# Fitting a three-helix minibinder to a DUF5619 domain

## The starting design and how it sat

The target was a DUF5619 domain-containing protein from an unclassified member of the Chloroflexota; the sequence used may be one domain of it. The binder was a minibinder of 78 residues, folded as three helices.

Target sequence: MKTLRLCLGEDIQFHEAQNIANAEAAKYLTDPMVLSWLNRKTGRHSPDVDCCREEGKEAWEIYAESRGGTLRVEMASQYVFIFREGLGNQTI

Starting design: MSLFAPITIRDLKHLANDVLQAVERGDEADVELTIKVIYQHINGPEELRDDEEFFQRAKEIVEDLYRLIAERRAALAQ

The two are predicted to dock like this:
Amino acid sequence: MKTLRLCLGEDIQFHEAQNIANAEAAKYLTDPMVLSWLNRKTGRHSPDVDCCREEGKEAWEIYAESRGGTLRVEMASQYVFIFREGLGNQTI
Amino acid sequence: MSLFAPITIRDLKHLANDVLQAVERGDEADVELTIKVIYQHINGPEELRDDEEFFQRAKEIVEDLYRLIAERRAALAQ
């Protein structure tokens, strides 16, 4: 999985972090689809799943990998987002 | 991009299509998990609770999803 590490010197809110992560992901993905995230400041993550245990990986990471996650955006000690390429027509 | 939209309608469509792919391969555990994740995204953020347009559009996607699940399961039962 490719990892982009952003050094943001300031404390940022989640919605700003999501906007920044989407913008960075768009440099590598045609249609970035967020799969999962972690807020390191609070310990909260999405999706709220407890489906999997693997040494060295959390459930939100395993979820994203199992669903084709290819791009990880880390914002120092504040946030992590995992994306996949969303390009492709689907039935819905 | 919305200031308070942690998931987009396009992302919801991608998740719904993931459910349909799981139905096609008979992975019922993945169907159940992905539907749960869809509802977490729709119902989780308080920022979305007053966005009537988002919820109307999300409702349409979920209705289409359940119709298509039923159709695909019926087709696979042949």

Everything said here about poses and binding came from a structure prediction model: sensible estimates, presumably, but nobody measured them.

Helix 1 of the binder did much of the work. Its R10 formed a salt bridge with the target's D31, H14 hydrogen-bonded to D31 and to the backbone of G86, and L15 lay against M33. Further along, the side chain of N17 hydrogen-bonded to the backbone of T91 and I92, while D18 paired with the target's R84. Helix 2 brought D30 to R67, V37 to P47 and Y63, and Q40 to D48. Helix 3 covered the target's I92 with L65 and L68. Each mutant below is compared with the reference, meaning the best design up to that point.

## Helix 1 beside the M33–V34 strand

The first mutant carried four edits: T8->I, D11->N and L15->N in helix 1, and D64->E in helix 3. By the model, it was far more likely to bind than the starting design, and it became the reference. D11 had only grazed the target's P32, M33 and V34; N11 settled against V34, and its side chain hydrogen-bonded to that residue's backbone. N15 kept the contact with M33 that L15 had made. I8 found only a light touch on Q18, where T8 had had no steady partner, and E64 lay against I92 more fully than D64 had. A neutral amide at 11 probably suits an exposed strand backbone better than an acid does, but the four edits came together and none can claim the gain alone.

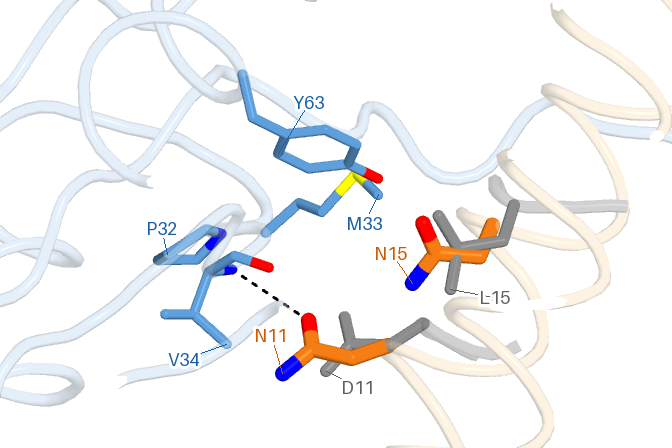
D11->N and L15->N near the target's P32, M33, V34 and Y63, with the old side chains in gray, the new ones in orange and the target's residues in blue. These views use one predicted model apiece and draw its polar contacts as dashes; the description keeps to bonds found in a majority of the models.

The next mutant made one edit to that reference, N15->Y. Its predicted affinity fell, and the reference kept N15. Y15 actually touched more of the target: it lay on M33 and L35, and its side chain hydrogen-bonded to the backbone of V34 and L35. Elsewhere, though, K13 lost its contact with I92, L33 its contact with Y63, and T34 its hydrogen bond to R67. The likely inference is that so large a side chain cost more in the surrounding fit than it earned locally.

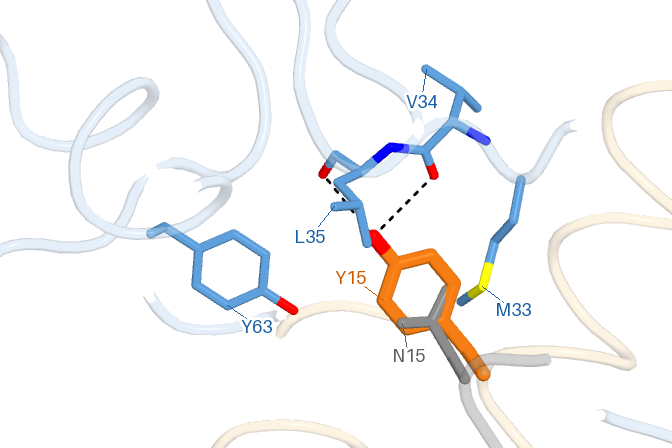
N15->Y near the target's M33, V34, L35 and Y63.

Then came N11->Q, N17->L, L33->M and E64->S, all in one mutant. It was far less likely to bind, by the model, so the reference stood. In the reference, N11 held V34, N17 reached Q90 and the backbone of T91 and I92, L33 covered V49 and Y63, and E64 lay on I92. The model gave no dependable placement for the replacements. N17->L did remove a side chain able to make those polar contacts, which may have hurt, but the four effects cannot be separated.

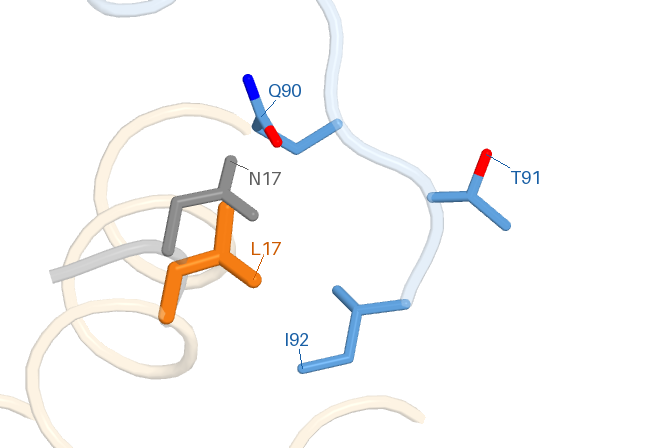
N17->L near the target's Q90, T91 and I92.

Another group followed: F4->L, L33->Y, E47->S and E64->Y. Predicted affinity fell sharply, and none of these edits was kept. The reference had F4 and E47 against the target's H15, L33 against V49 and Y63, and E64 against I92. Again the new side chains had no trustworthy positions, so the contacts cannot say which edit did the damage.

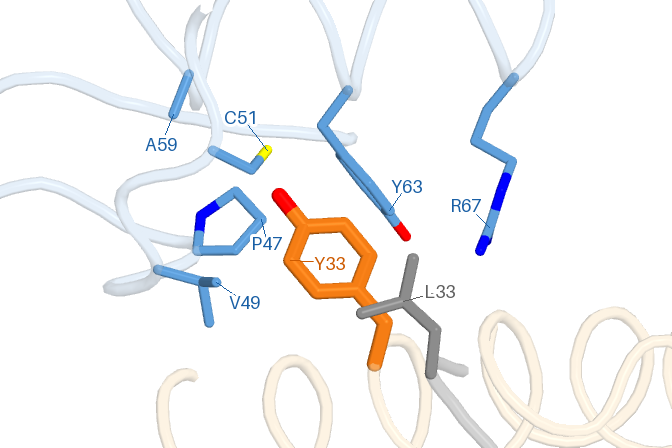
L33->Y near the target's P47, V49, C51, A59, Y63 and R67.

Position 15 came up again with N15->D, a single edit. This mutant was less likely to bind, by the model, and N15 remained in the reference. Asparagine and aspartate are nearly the same size, but where N15 had rested on M33, D15 made only glancing contact with M33 and Y63. A negative charge probably gains little beside a greasy methionine.

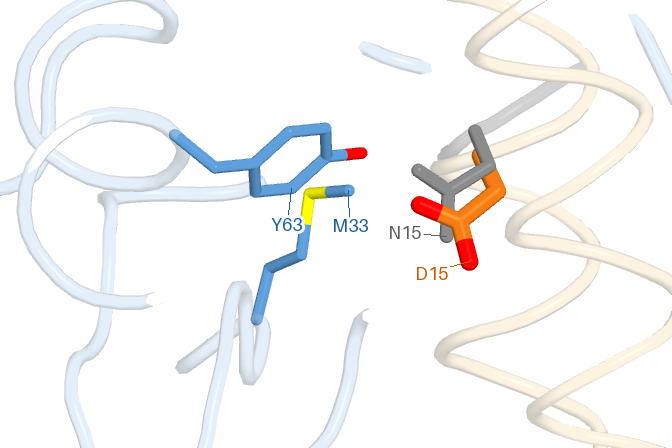
N15->D near the target's M33 and Y63.

Two turns back towards the start of the helix, no great distance away, the edit was K13->L. The predicted affinity dropped by a large margin, and K13 stayed. On paper this is puzzling. L13 still lay against I92, R10 picked up a hydrogen bond to the backbone of G88, and Q40 and P45 gained contacts with P47 and F14. The side chain of N17 did lose its hydrogen bonds to the backbone of T91 and I92. Still, the listed contacts do not account for so large a fall.

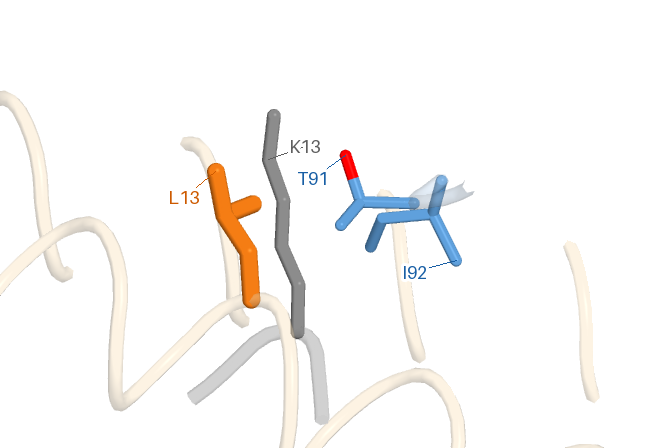
K13->L near the target's T91 and I92.

Next, N11->E tested position 11 by itself. The mutant was far less likely to bind, by the model, and N11 was retained. E11 still touched V34, but the hydrogen bond to the V34 backbone was gone, replaced by one to the side chain of Q18. Contacts from I7 to N22, N15 to M33 and H41 to S46 disappeared as well. The inference is that the longer, charged side chain was a poor substitute for the short, neutral amide.

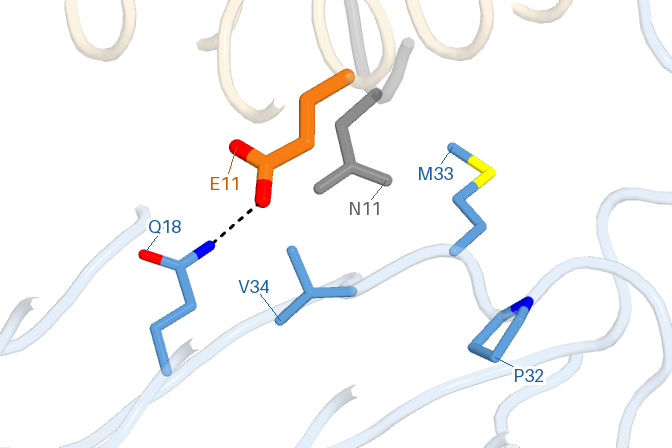
N11->E near the target's Q18, P32, M33 and V34.

One mutant then changed four helix 1 positions at once: I8->T, N11->D, H14->N and N15->Q. Its predicted affinity fell far below the reference, which was left unchanged. What stood to be lost was the grip of N11 on V34, the hydrogen bond from H14 to D31, its contacts with M33 and G86, and the contact of N15 with M33. I8 had offered only its light touch on Q18. The replacements could not be placed reliably, so the fall belongs to the group.

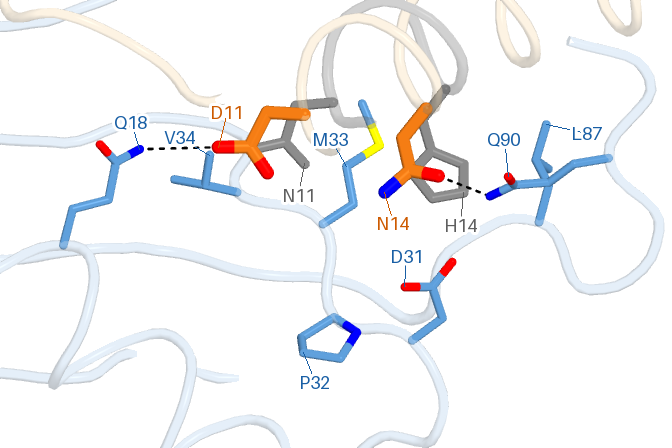
H14->N and N11->D near the target's Q18, D31, P32, M33, V34, L87 and Q90.

The following mutant combined F4->K, N11->D and L20->W in helix 1 with K36->M in helix 2. It too was far less likely to bind, by the model, and was set aside. F4 had lain on H15, N11 on V34, and L20 on T91 and I92; K36 had no steady contact to lose. With no reliable pose for the new side chains, the contacts do not single out a cause, although putting a charged lysine in place of an aromatic ring at 4 was a drastic change.

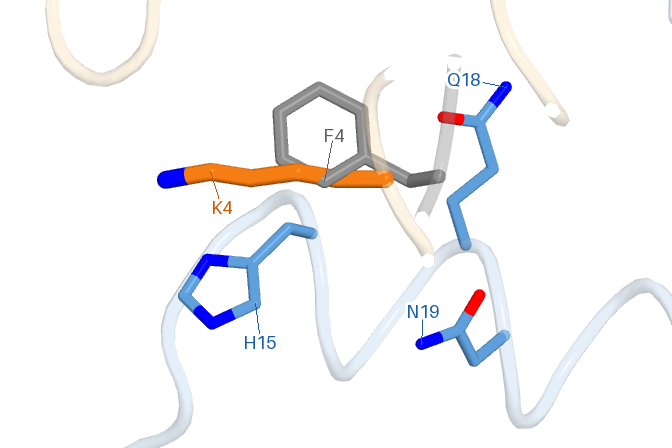
F4->K near the target's H15, Q18 and N19.

## Helix 3 by I92 and helix 2 by Y63

In helix 3, the edit was I61->V, which trims a single carbon from the side chain. The mutant was more likely to bind, by the model, and V61 entered the reference. Both residues only skimmed I92, so the direct contact explains little. Other parts of the interface shifted: the backbone of F4 hydrogen-bonded to N19, I8 came against H15, and H14 against D31. Meanwhile N17 lost its hydrogen bonds to the backbone of T91 and I92, and L20 left I92. Why the balance was favorable remains open.

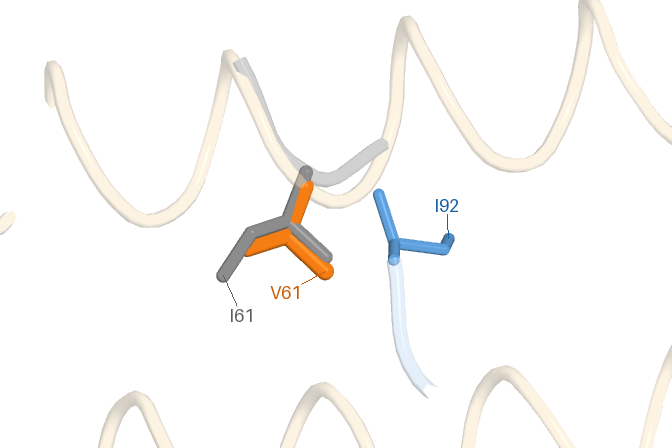
I61->V near the target's I92, with the old binder laid onto the new pose.

On helix 2, T34->L was tried alone. Predicted affinity rose again, and L34 joined the reference. T34 had made only slight contact with the target's Y63 and R67, whereas L34 lay firmly against both. The simplest inference is that a larger, greasy side chain covers the tyrosine ring better than a small, polar one.

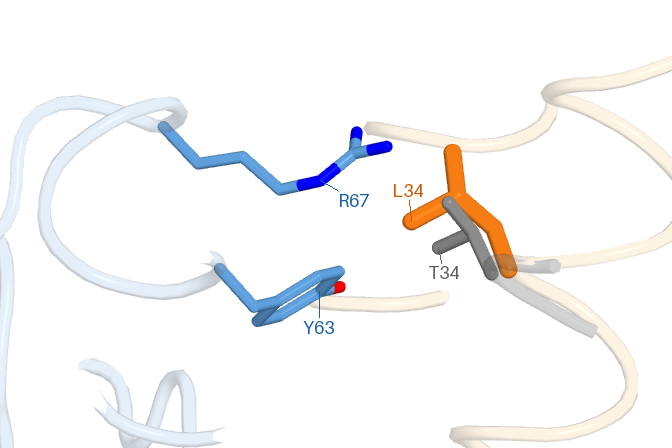
T34->L near the target's Y63 and R67.

## The loop by F14 and H15

Attention then moved to the link between helices 2 and 3, with N43->D, P45->Y, E46->Q and E47->S together. By the model, this mutant was far less likely to bind, and the reference kept its loop. D43 gained a salt bridge with R44, where N43 had used its backbone to hydrogen-bond, and Y45 reached Q18 while staying on F14. But Q46 lost the salt bridge that E46 had made with R44. S47 only brushed H15, where E47 had covered Q13, F14 and H15 and hydrogen-bonded to the backbone of F14 and H15. Losing two acidic side chains from the loop may well have mattered, though the edits were not tested apart.

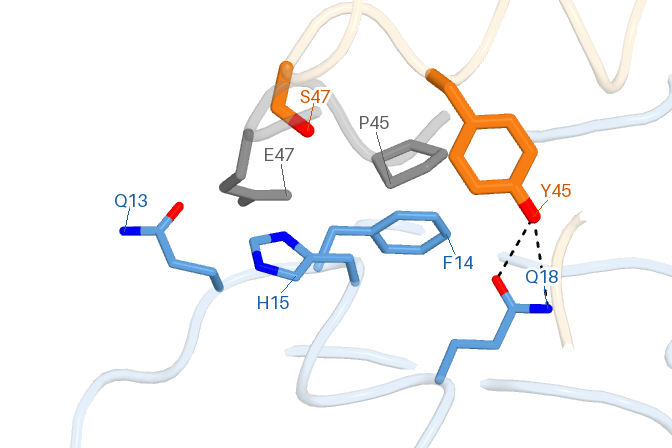
E47->S and P45->Y near the target's Q13, F14, H15 and Q18.

## Across the three helices again

D18->E lengthened an acid in helix 1. The prediction hardly moved, and the reference kept D18. E18 held the salt bridge with R84, added one with R67, and touched M33 and L87. Against that, F4 lost H15, N15 lost M33, and N17 exchanged its hydrogen bond to N89 for bonds to the backbone of T91 and I92. Since both side chains carry the negative charge that R84 attracts, a near tie is reasonable.

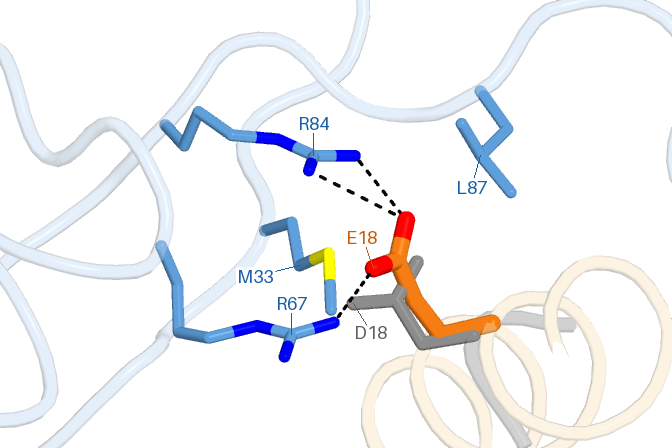
D18->E near the target's M33, R67, R84 and L87.

In helix 3, L68->Y also left the mutant about as likely to bind as the reference, by the model, and L68 was kept. L68 had covered I92; Y68 covered I92 and T91. Either side chain offers a hydrophobic surface to that isoleucine, which may be why the exchange was neutral.

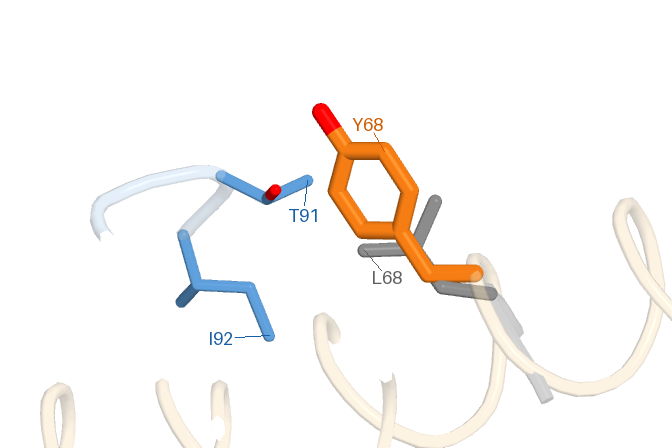
L68->Y near the target's T91 and I92.

The next mutant joined L33->E, E47->D, L48->Y and L65->F. It was less likely to bind, by the model, and the reference held. E33 exchanged the contact of L33 with Y63 for a salt bridge with R67. D47 kept the bonds to the backbone of F14 and H15 but lost Q13, Y48 touched H15 only lightly where L48 had rested on it, and F65 skimmed I92 much as L65 had. Giving up greasy cover on Y63 is one possible cost, but the edits arrived together.

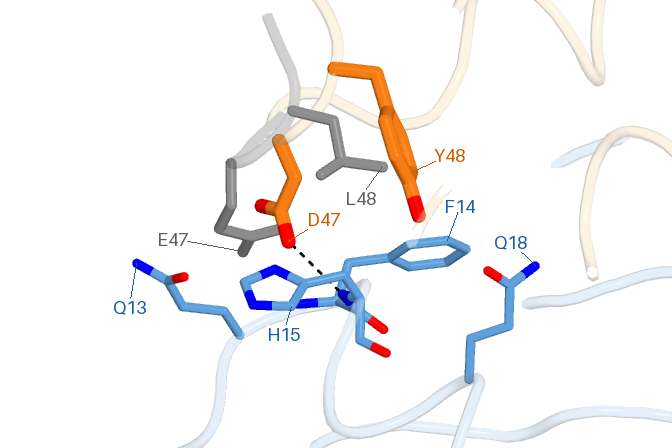
E47->D and L48->Y near the target's Q13, F14, H15 and Q18.

The last mutant carried L33->G, L34->V and V37->I in helix 2, with E64->R in helix 3. Predicted affinity fell heavily, and nothing was carried forward. In the reference, L33, L34 and V37 all lay on Y63, with L34 also on R67 and V37 on P47, while E64 lay on I92. The new side chains had no dependable placement. G33 has no side chain with which to cover Y63, a plausible part of the loss but not an isolated one.

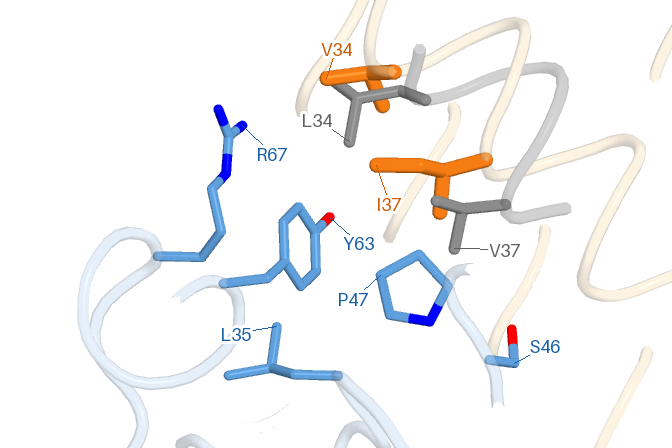
V37->I and L34->V near the target's L35, S46, P47, Y63 and R67.

The best design overall was therefore the reference that had gained L34. It differed from the start by T8->I, D11->N, L15->N, T34->L, I61->V and D64->E, and was far more likely to bind than the start, by the model.

Final design: MSLFAPIIIRNLKHNANDVLQAVERGDEADVELLIKVIYQHINGPEELRDDEEFFQRAKEVVEELYRLIAERRAALAQ

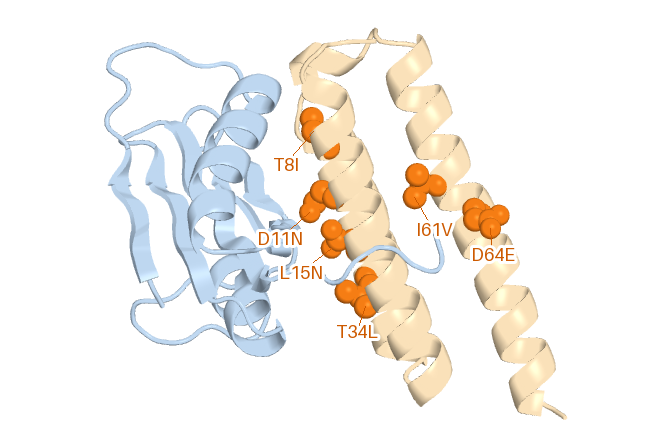
The whole final complex, with the target in pale blue, the binder in pale orange and the side chains that differ from the start as orange spheres.

## What this target wants from a binder

The predictions favored a short, neutral amide at binder positions 11 and 15, beside the target's M33 and V34. Glutamate at 11 did badly alone, as did aspartate or tyrosine at 15; glutamine at either position appeared only within losing groups. K13 was worth keeping beside I92, even though the contacts did not show why leucine failed there.

An acid at 18 suited the target's R84, and aspartate and glutamate served about equally. On helix 2, leucine at 34 was favored over threonine against Y63 and R67. Leucine at 33 also looked worth keeping, with more doubt, because its replacements were always tested in company. Near I92, valine at 61 was favored over isoleucine, and 68 accepted leucine or tyrosine.

In the loop, the predictions favored leaving E46 near R44 and E47 near F14 and H15, though no edit there was isolated. The same caution applies to F4 and E64, whose replacements lost only in groups. The things to avoid, then, are an acid against the M33–V34 strand, excess bulk at 15, and the loss of greasy cover over Y63. A new contact alone was no guarantee: Y15 gained several, and its predicted affinity still fell.